User: The target is an SCP domain-containing protein from Bacillota: MAELVNAERLAAGLQPLRLDPGLSRVARLKSRDFVTGGYFGHESPTYGSPFEMMKQFGFTYRMAGENIALGHRTPEQVHEAWMNSPGHRSNILNPDFDTIGVGYYEYGWTQMFIQSR

The starting antibody Fv, numbered sequentially along each chain, is: VH: DVQLQESGPSLVKPSQTLSLTCSVTGDSISSDDWSWIRKFPGNRLEYMGYVLITGKPIYNPSLKSRISITRDTSKNQYYLDLNSVTTEDTATYYCANLDLDYWGQGTLVTVSA VL: DIVLTQSPATLSVTPGNSVSLSCRASQSVGAVLHWYQQKSHESPRLLIKAADTLESGIPSRFSGSGSGTDFTLSINSVETEDFGMYFCQQRRNRLSTFGGGTKLEIK

Folding the sequences together gives this model.
Amino acid sequence: MAELVNAERLAAGLQPLRLDPGLSRVARLKSRDFVTGGYFGHESPTYGSPFEMMKQFGFTYRMAGENIALGHRTPEQVHEAWMNSPGHRSNILNPDFDTIGVGYYEYGWTQMFIQSR
Amino acid sequence: DVQLQESGPSLVKPSQTLSLTCSVTGDSISSDDWSWIRKFPGNRLEYMGYVLITGKPIYNPSLKSRISITRDTSKNQYYLDLNSVTTEDTATYYCANLDLDYWGQGTLVTVSA
Amino acid sequence: DIVLTQSPATLSVTPGNSVSLSCRASQSVGAVLHWYQQKSHESPRLLIKAADTLESGIPSRFSGSGSGTDFTLSINSVETEDFGMYFCQQRRNRLSTFGGGTKLEIK
Repeated sequence: MAELVNAERLAAGLQPLRLDPGLSRVARLKSRDFVTGGYFGHESPTYGSPFEMMKQFGFTYRMAGENIALGHRTPEQVHEAWMNSPGHRSNILNPDFDTIGVGYYEYGWTQMFIQSR
Repeated sequence: DVQLQESGPSLVKPSQTLSLTCSVTGDSISSDDWSWIRKFPGNRLEYMGYVLITGKPIYNPSLKSRISITRDTSKNQYYLDLNSVTTEDTATYYCANLDLDYWGQGTLVTVSA
Repeated sequence: DIVLTQSPATLSVTPGNSVSLSCRASQSVGAVLHWYQQKSHESPRLLIKAADTLESGIPSRFSGSGSGTDFTLSINSVETEDFGMYFCQQRRNRLSTFGGGTKLEIK
């Protein structure tokens, strides 16, 4: 959840990310895509890369990132798993991101991060 | 409060094309993926296919060259065309979103000479 | 194709008793299995999504469990409005399939 991300960022001395409702819709579509699409990965057979997907849905950015997970039952479980993964943690704690979208679909979890400037 | 409503003929002759319209209110059809499902006599359900938010259709392989699902975003409608029908295509046809939490009322289509 | 086999085909129950309905997949679907109710002359109604998540507005007497290939829909203390058809559905690999259904009827 965005609140858990922002608690981590504040504890690390970083600015909180703005939760964007539109980017969160894109993140939910990503979760639905890999849950129903029989794959788990950043590259979607329908939407392409996370970068292509965000652009397709009208987002512009200087930098972007994505965290995905499948199977965790609660936001707290998935957040702990991401924070225990250096690659995922580096997205959550990236000082250059200013915006987050969060998506959930049937135990599929997606975070999308952008630097909007 | 998304609502879906099927419309089209209730009787189609064998070898003709079955054409149905789904009218959607309460949301834009460009915001989701949209499905066609049918229920045969004897209560068997078949997922016929869907049209993605991008406009690309995904079809059940058993219907492959006979089926077409299209949409018109300006009318907020999407369509089913099923070619070369036989009496085995007699069913109640439903439109629904991909998640199947919003369904139309269903329309019975009989294929009979 | 993933075949879903529902059992029993018909289940007779006295209101107030509890029942379990089985759905078995021919290969693993993970948790991407859903349960629907269809009463006579009505559209199907989503009950349980992702094996065990109760859809909003569905009574708490309904519950789902299972993963992989074996799934169960449970109804505690069946009420008269619960009689009808129950279907499982999987949506793995974009091609969705339904089980053959279980008819829940009054004993």

Expert: All structures and outcomes here are computed predictions, not laboratory measurements.

User: Gain, loss or no change from VH Asp33→Asn?

Expert: A predicted loss. This CDR-H1 aspartate forms a salt bridge with target Arg32. Asparagine is similar in shape but uncharged, and the candidate has no reliable bound arrangement, so the cause is uncertain. The starting Fv remains the working design.

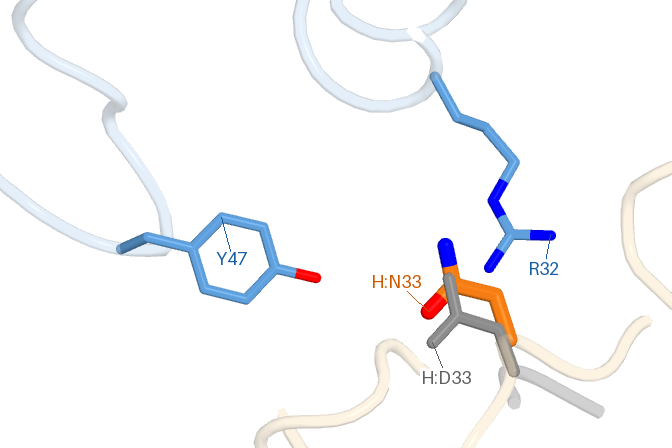
VH Asp33→Asn beside target Arg32 and Tyr47, with the old side chain gray, the new one orange and target residues blue. Throughout, dashed lines are the polar contacts of just the one model drawn; the description keeps to bonds found in a majority of the models.

User: Should I prioritize VH Thr54→Ser with VL Val32→Lys when choosing which binders to make?

Expert: No, deprioritize the pair; predicted binding falls. VH Thr54 rests against target Tyr47, and VL Val32 against target Val35. The candidate cannot be placed with confidence. A charge beside a nonpolar valine may be costly, as may losing threonine's methyl group, but the effects cannot be separated. Neither mutation is kept.

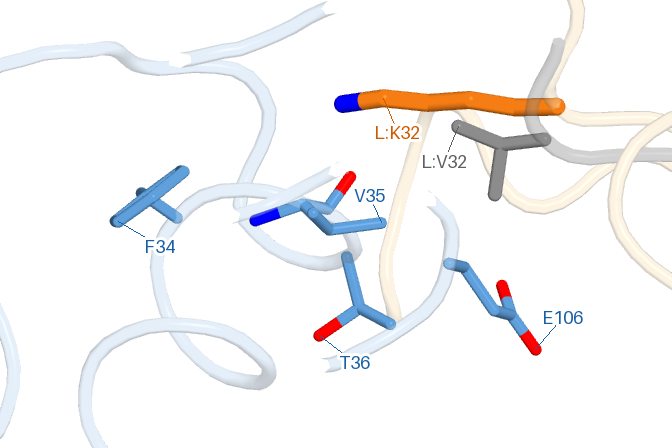
VL Val32→Lys laid onto the working design's pose, with target Phe34, Val35, Thr36 and Glu106.

User: Rate VL Ala31→His with VL Thr53→Ile as positive, negative or null for affinity.

Expert: Positive, by prediction. In CDR-L1, Ala31 has no consistent contact, whereas histidine lies against target Leu70 and Tyr107 and hydrogen-bonds to the backbone of target Glu106. In CDR-L2, Thr53 only grazes target Tyr107, whereas isoleucine packs against it. Covering this largely nonpolar patch probably helps, though neither mutation can be credited alone. Both enter the working design.

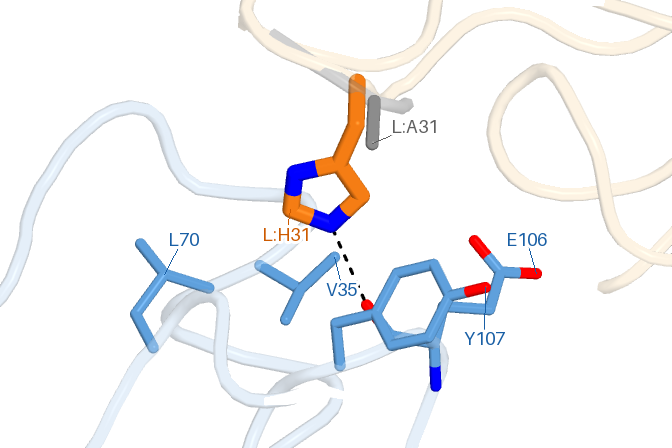
VL Ala31→His with target Val35, Leu70, Glu106 and Tyr107.

User: How is the thermodynamic favourability of binding affected by VL His34→Asn?

Expert: It is predicted to go up. In the working design this CDR-L1 histidine only brushes target Glu106, and asparagine does the same, while VH Thr54 loses its packing against target Tyr47. The contacts do not explain the gain, but the mutation is carried forward.

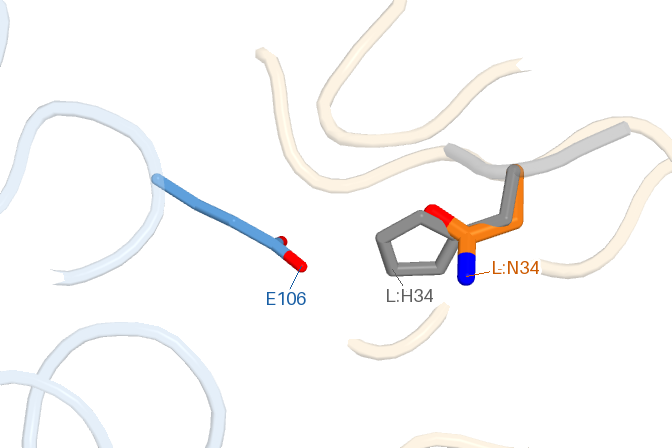
VL His34→Asn with target Glu106.

User: Does VL Ala50→Lys with VL Arg91→Ser impair binding?

Expert: Yes, modelled binding is severely impaired. Ala50 in CDR-L2 sits against target Glu106 and Tyr107. Arg91 in CDR-L3 forms a salt bridge with target Glu106, hydrogen-bonds to target Tyr105 and leans on target Thr36. No dependable pose emerges for the candidate. Lysine may crowd the alanine's spot, and serine is probably too short to replace arginine, but either could be responsible. Both are dropped.

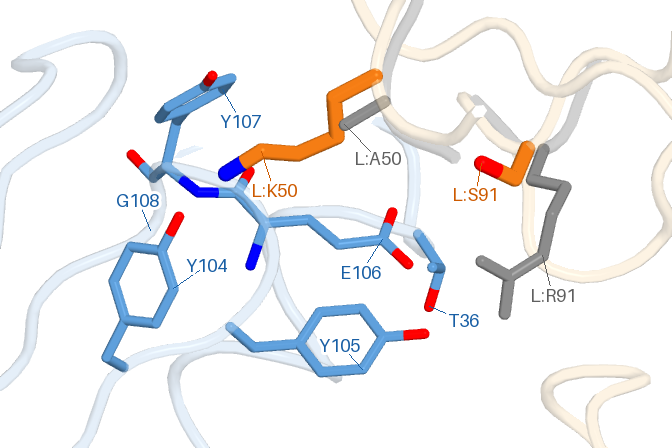
VL Ala50→Lys and VL Arg91→Ser laid onto the working design's pose, with target Thr36, Tyr105, Glu106 and Tyr107.

User: Can you tell me whether VH Ile53→Thr improves or worsens binding?

Expert: It worsens predicted binding. This CDR-H2 isoleucine nestles against target Tyr47 and Phe57, which threonine scarcely reaches, and VL Arg91 loses its packing against target Thr36. The aromatic pair probably prefers the larger, nonpolar side chain, so isoleucine stays.

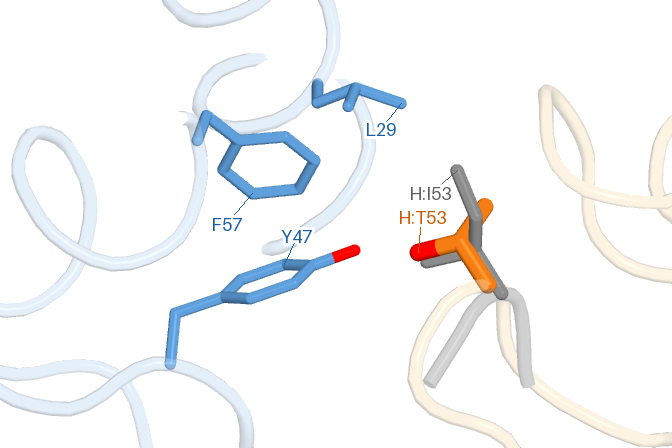
VH Ile53→Thr with target Leu29, Tyr47 and Phe57.

User: Gain, loss or no change from VH Asp33→Ser?

Expert: Essentially no predicted change. Serine gives up the salt bridge with target Arg32, and VH Leu52 loses its packing against target Thr46. Possibly in compensation, VH Thr54 regains target Tyr47 and VL Arg94 forms a salt bridge with the target's own Asp33. Despite the earlier asparagine result, the charge seems dispensable in this working design. With no gain from serine, aspartate stays.

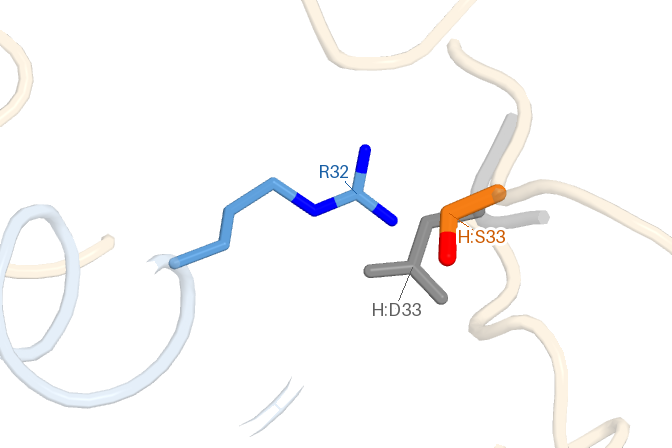
VH Asp33→Ser with target Arg32.

User: Should I prioritize VL Gly30→Leu?

Expert: Yes, prioritize it; predicted binding rises. This CDR-L1 glycine has no persistent contact, and leucine just reaches target Leu70. Extra nonpolar cover or a less flexible loop might help, though so light a contact explains little. Leucine joins the working design.

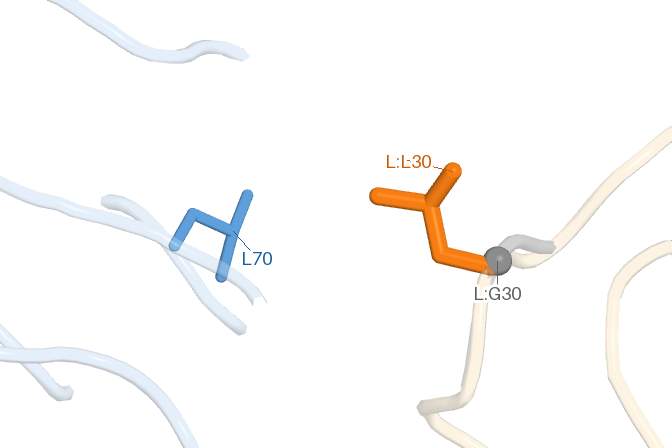
VL Gly30→Leu with target Leu70.

User: On this working design, rate VH Ile53→Thr as positive, negative or null for affinity.

Expert: Negative again, as modelled. Isoleucine here packs against target Phe57, while threonine only skims target Leu29, Tyr47 and Phe57. The repeat supports a preference for nonpolar bulk, and isoleucine is retained.

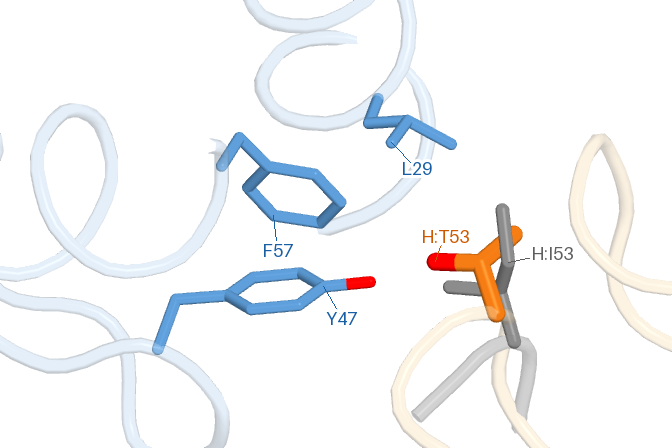
VH Ile53→Thr beside target Leu29, Tyr47 and Phe57.

User: How does VH Leu98→Phe affect the thermodynamic favourability of binding?

Expert: It goes up in the prediction. Leucine in CDR-H3 lies against target Arg32; phenylalanine keeps that contact and extends to target Thr36. Its flat ring probably covers more of this helix surface. The candidate becomes the working design.

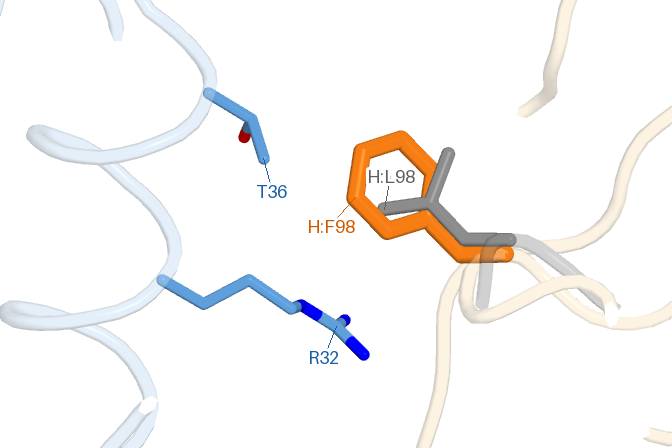
VH Leu98→Phe with target Arg32 and Thr36.

User: Does VL Val32→Phe impair binding?

Expert: Yes, predicted binding is greatly impaired. Phenylalanine keeps this CDR-L1 position's contact with target Val35 and adds target Leu70. However, VL Arg91 loses its salt bridge with target Glu106 and its packing against target Thr36, and VL Arg92 loses its hydrogen bond to the backbone of target Val35. The ring seems to win its contact by disturbing CDR-L3, so valine stays.

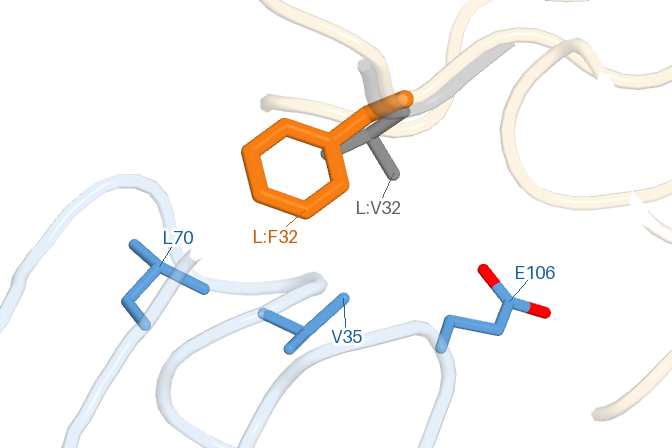
VL Val32→Phe with target Val35, Leu70 and Glu106.

User: Can you tell me whether VH Phe98→Trp improves or worsens binding?

Expert: It is expected to worsen it. Tryptophan meets target Arg32 and Thr36 as phenylalanine does, but neighbouring VH Asp99 loses its salt bridge with target Arg32 and its packing against target Tyr105, and ends up near the like charge of target Glu106. VL Arg91 also stops packing against target Thr36. Phenylalanine appears to fill a space that leucine underfills and tryptophan crowds, and it is kept.

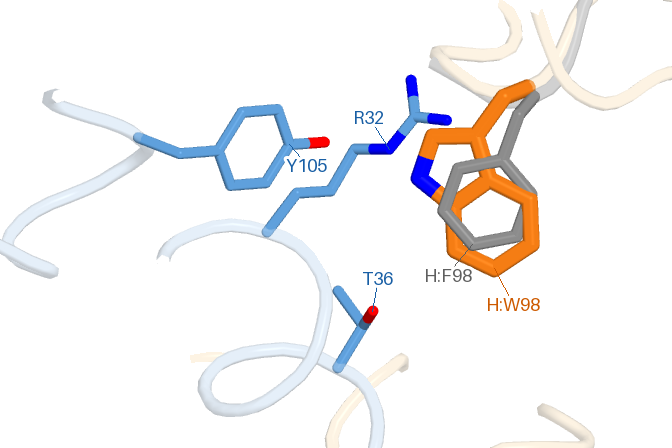
VH Phe98→Trp with target Arg32, Thr36 and Tyr105.

User: Gain, loss or no change from VH Asp99→Trp?

Expert: A large predicted loss. This CDR-H3 aspartate forms salt bridges with target Arg28 and Arg32, and hydrogen-bonds to target Tyr105 while resting against it. Tryptophan touches the same residues without those polar bonds, and VL Arg91 loses its interactions with target Thr36, Tyr105 and Glu106. Lost charge and added bulk probably both matter. Aspartate stays.

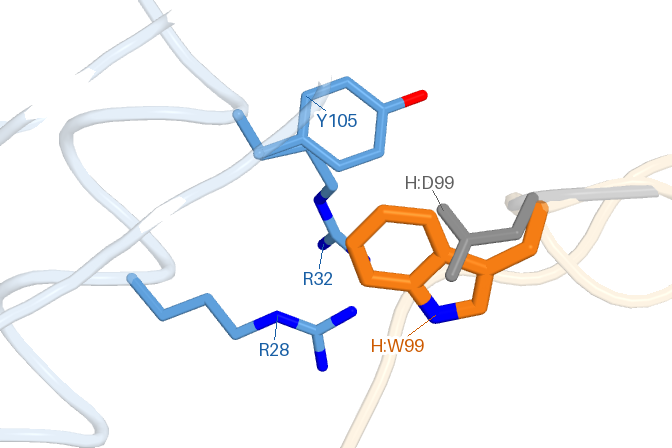
VH Asp99→Trp with target Arg28, Arg32 and Tyr105.

User: Should I prioritize VL Asn93→Arg?

Expert: No particular reason; predicted binding is about the same. Either side chain at this CDR-L3 position only brushes target Thr36 and Gly38. Next door, VL Arg94 trades a backbone hydrogen bond with target Thr36 for a salt bridge with target Asp33, perhaps an even exchange. Asparagine remains.

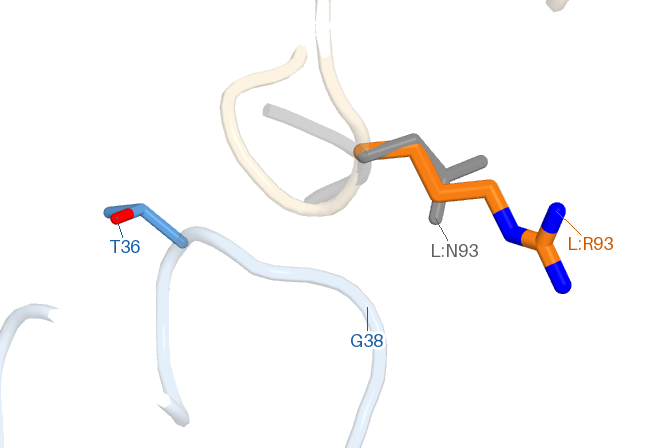
VL Asn93→Arg with target Thr36 and Gly38.

User: Rate VH Leu52→Ile as positive, negative or null for affinity.

Expert: Null, most likely, going by the prediction. This CDR-H2 leucine rests on target Thr46. Isoleucine loosens that contact, while VH Ile53 gains packing against target Leu29, which may offset it. The working design keeps leucine.

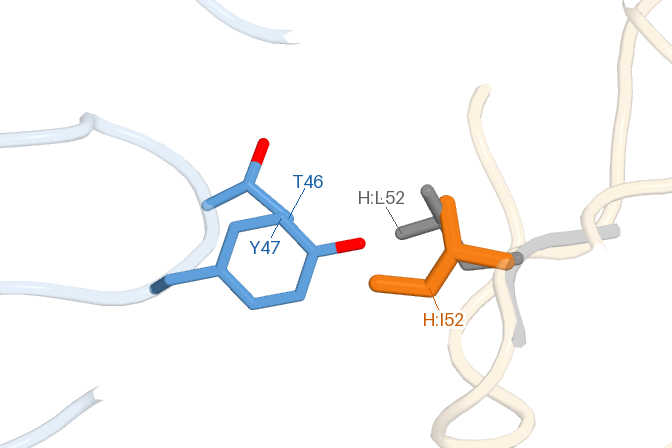
VH Leu52→Ile with target Thr46 and Tyr47.

User: Which design is best overall?

Expert: The one carrying VH Leu98→Phe with VL Gly30→Leu, Ala31→His, His34→Asn and Thr53→Ile. It has a confidently modelled interface and is predicted to bind far better than the start.

Its sequence is: VH: DVQLQESGPSLVKPSQTLSLTCSVTGDSISSDDWSWIRKFPGNRLEYMGYVLITGKPIYNPSLKSRISITRDTSKNQYYLDLNSVTTEDTATYYCANFDLDYWGQGTLVTVSA VL: DIVLTQSPATLSVTPGNSVSLSCRASQSVLHVLNWYQQKSHESPRLLIKAADILESGIPSRFSGSGSGTDFTLSINSVETEDFGMYFCQQRRNRLSTFGGGTKLEIK

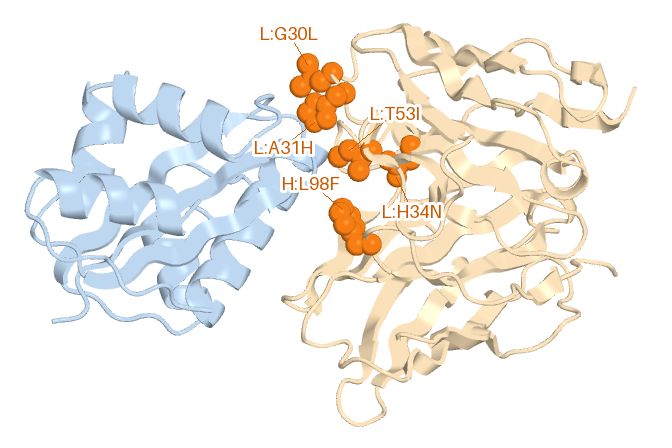
The whole final complex, with the target pale blue, the binder pale orange and side chains that differ from the start as orange spheres.

User: What does this target want from a binder?

Expert: The predictions favour a small acidic side chain at VH 99, facing target Arg28, Arg32 and Tyr105, with phenylalanine at VH 98 covering target Arg32 and Thr36. They favour nonpolar isoleucine at VH 53 against target Tyr47 and Phe57, and compact valine at VL 32 against target Val35.

Around target Leu70 and Tyr107, they favour VL His31 and Ile53, assessed only together. VL Leu30 and Asn34 also help, for less clear reasons. VL Arg91, paired with target Glu106, looks worth preserving: every large predicted loss removes it or breaks that salt bridge, although it is never mutated alone. VH Asp32 and VL Asp52 pair with target Arg32 and Arg73 respectively, but their importance is untested.

Serine at VH 33, isoleucine at VH 52 and arginine at VL 93 appear tolerated. The predictions disfavour asparagine at VH 33, threonine at VH 53 and the paired mutations that put lysine at VL 32 or VL 50. They also warn against oversized rings, namely phenylalanine at VL 32 and tryptophan at VH 98 or VH 99, which touch the target but cost nearby salt bridges.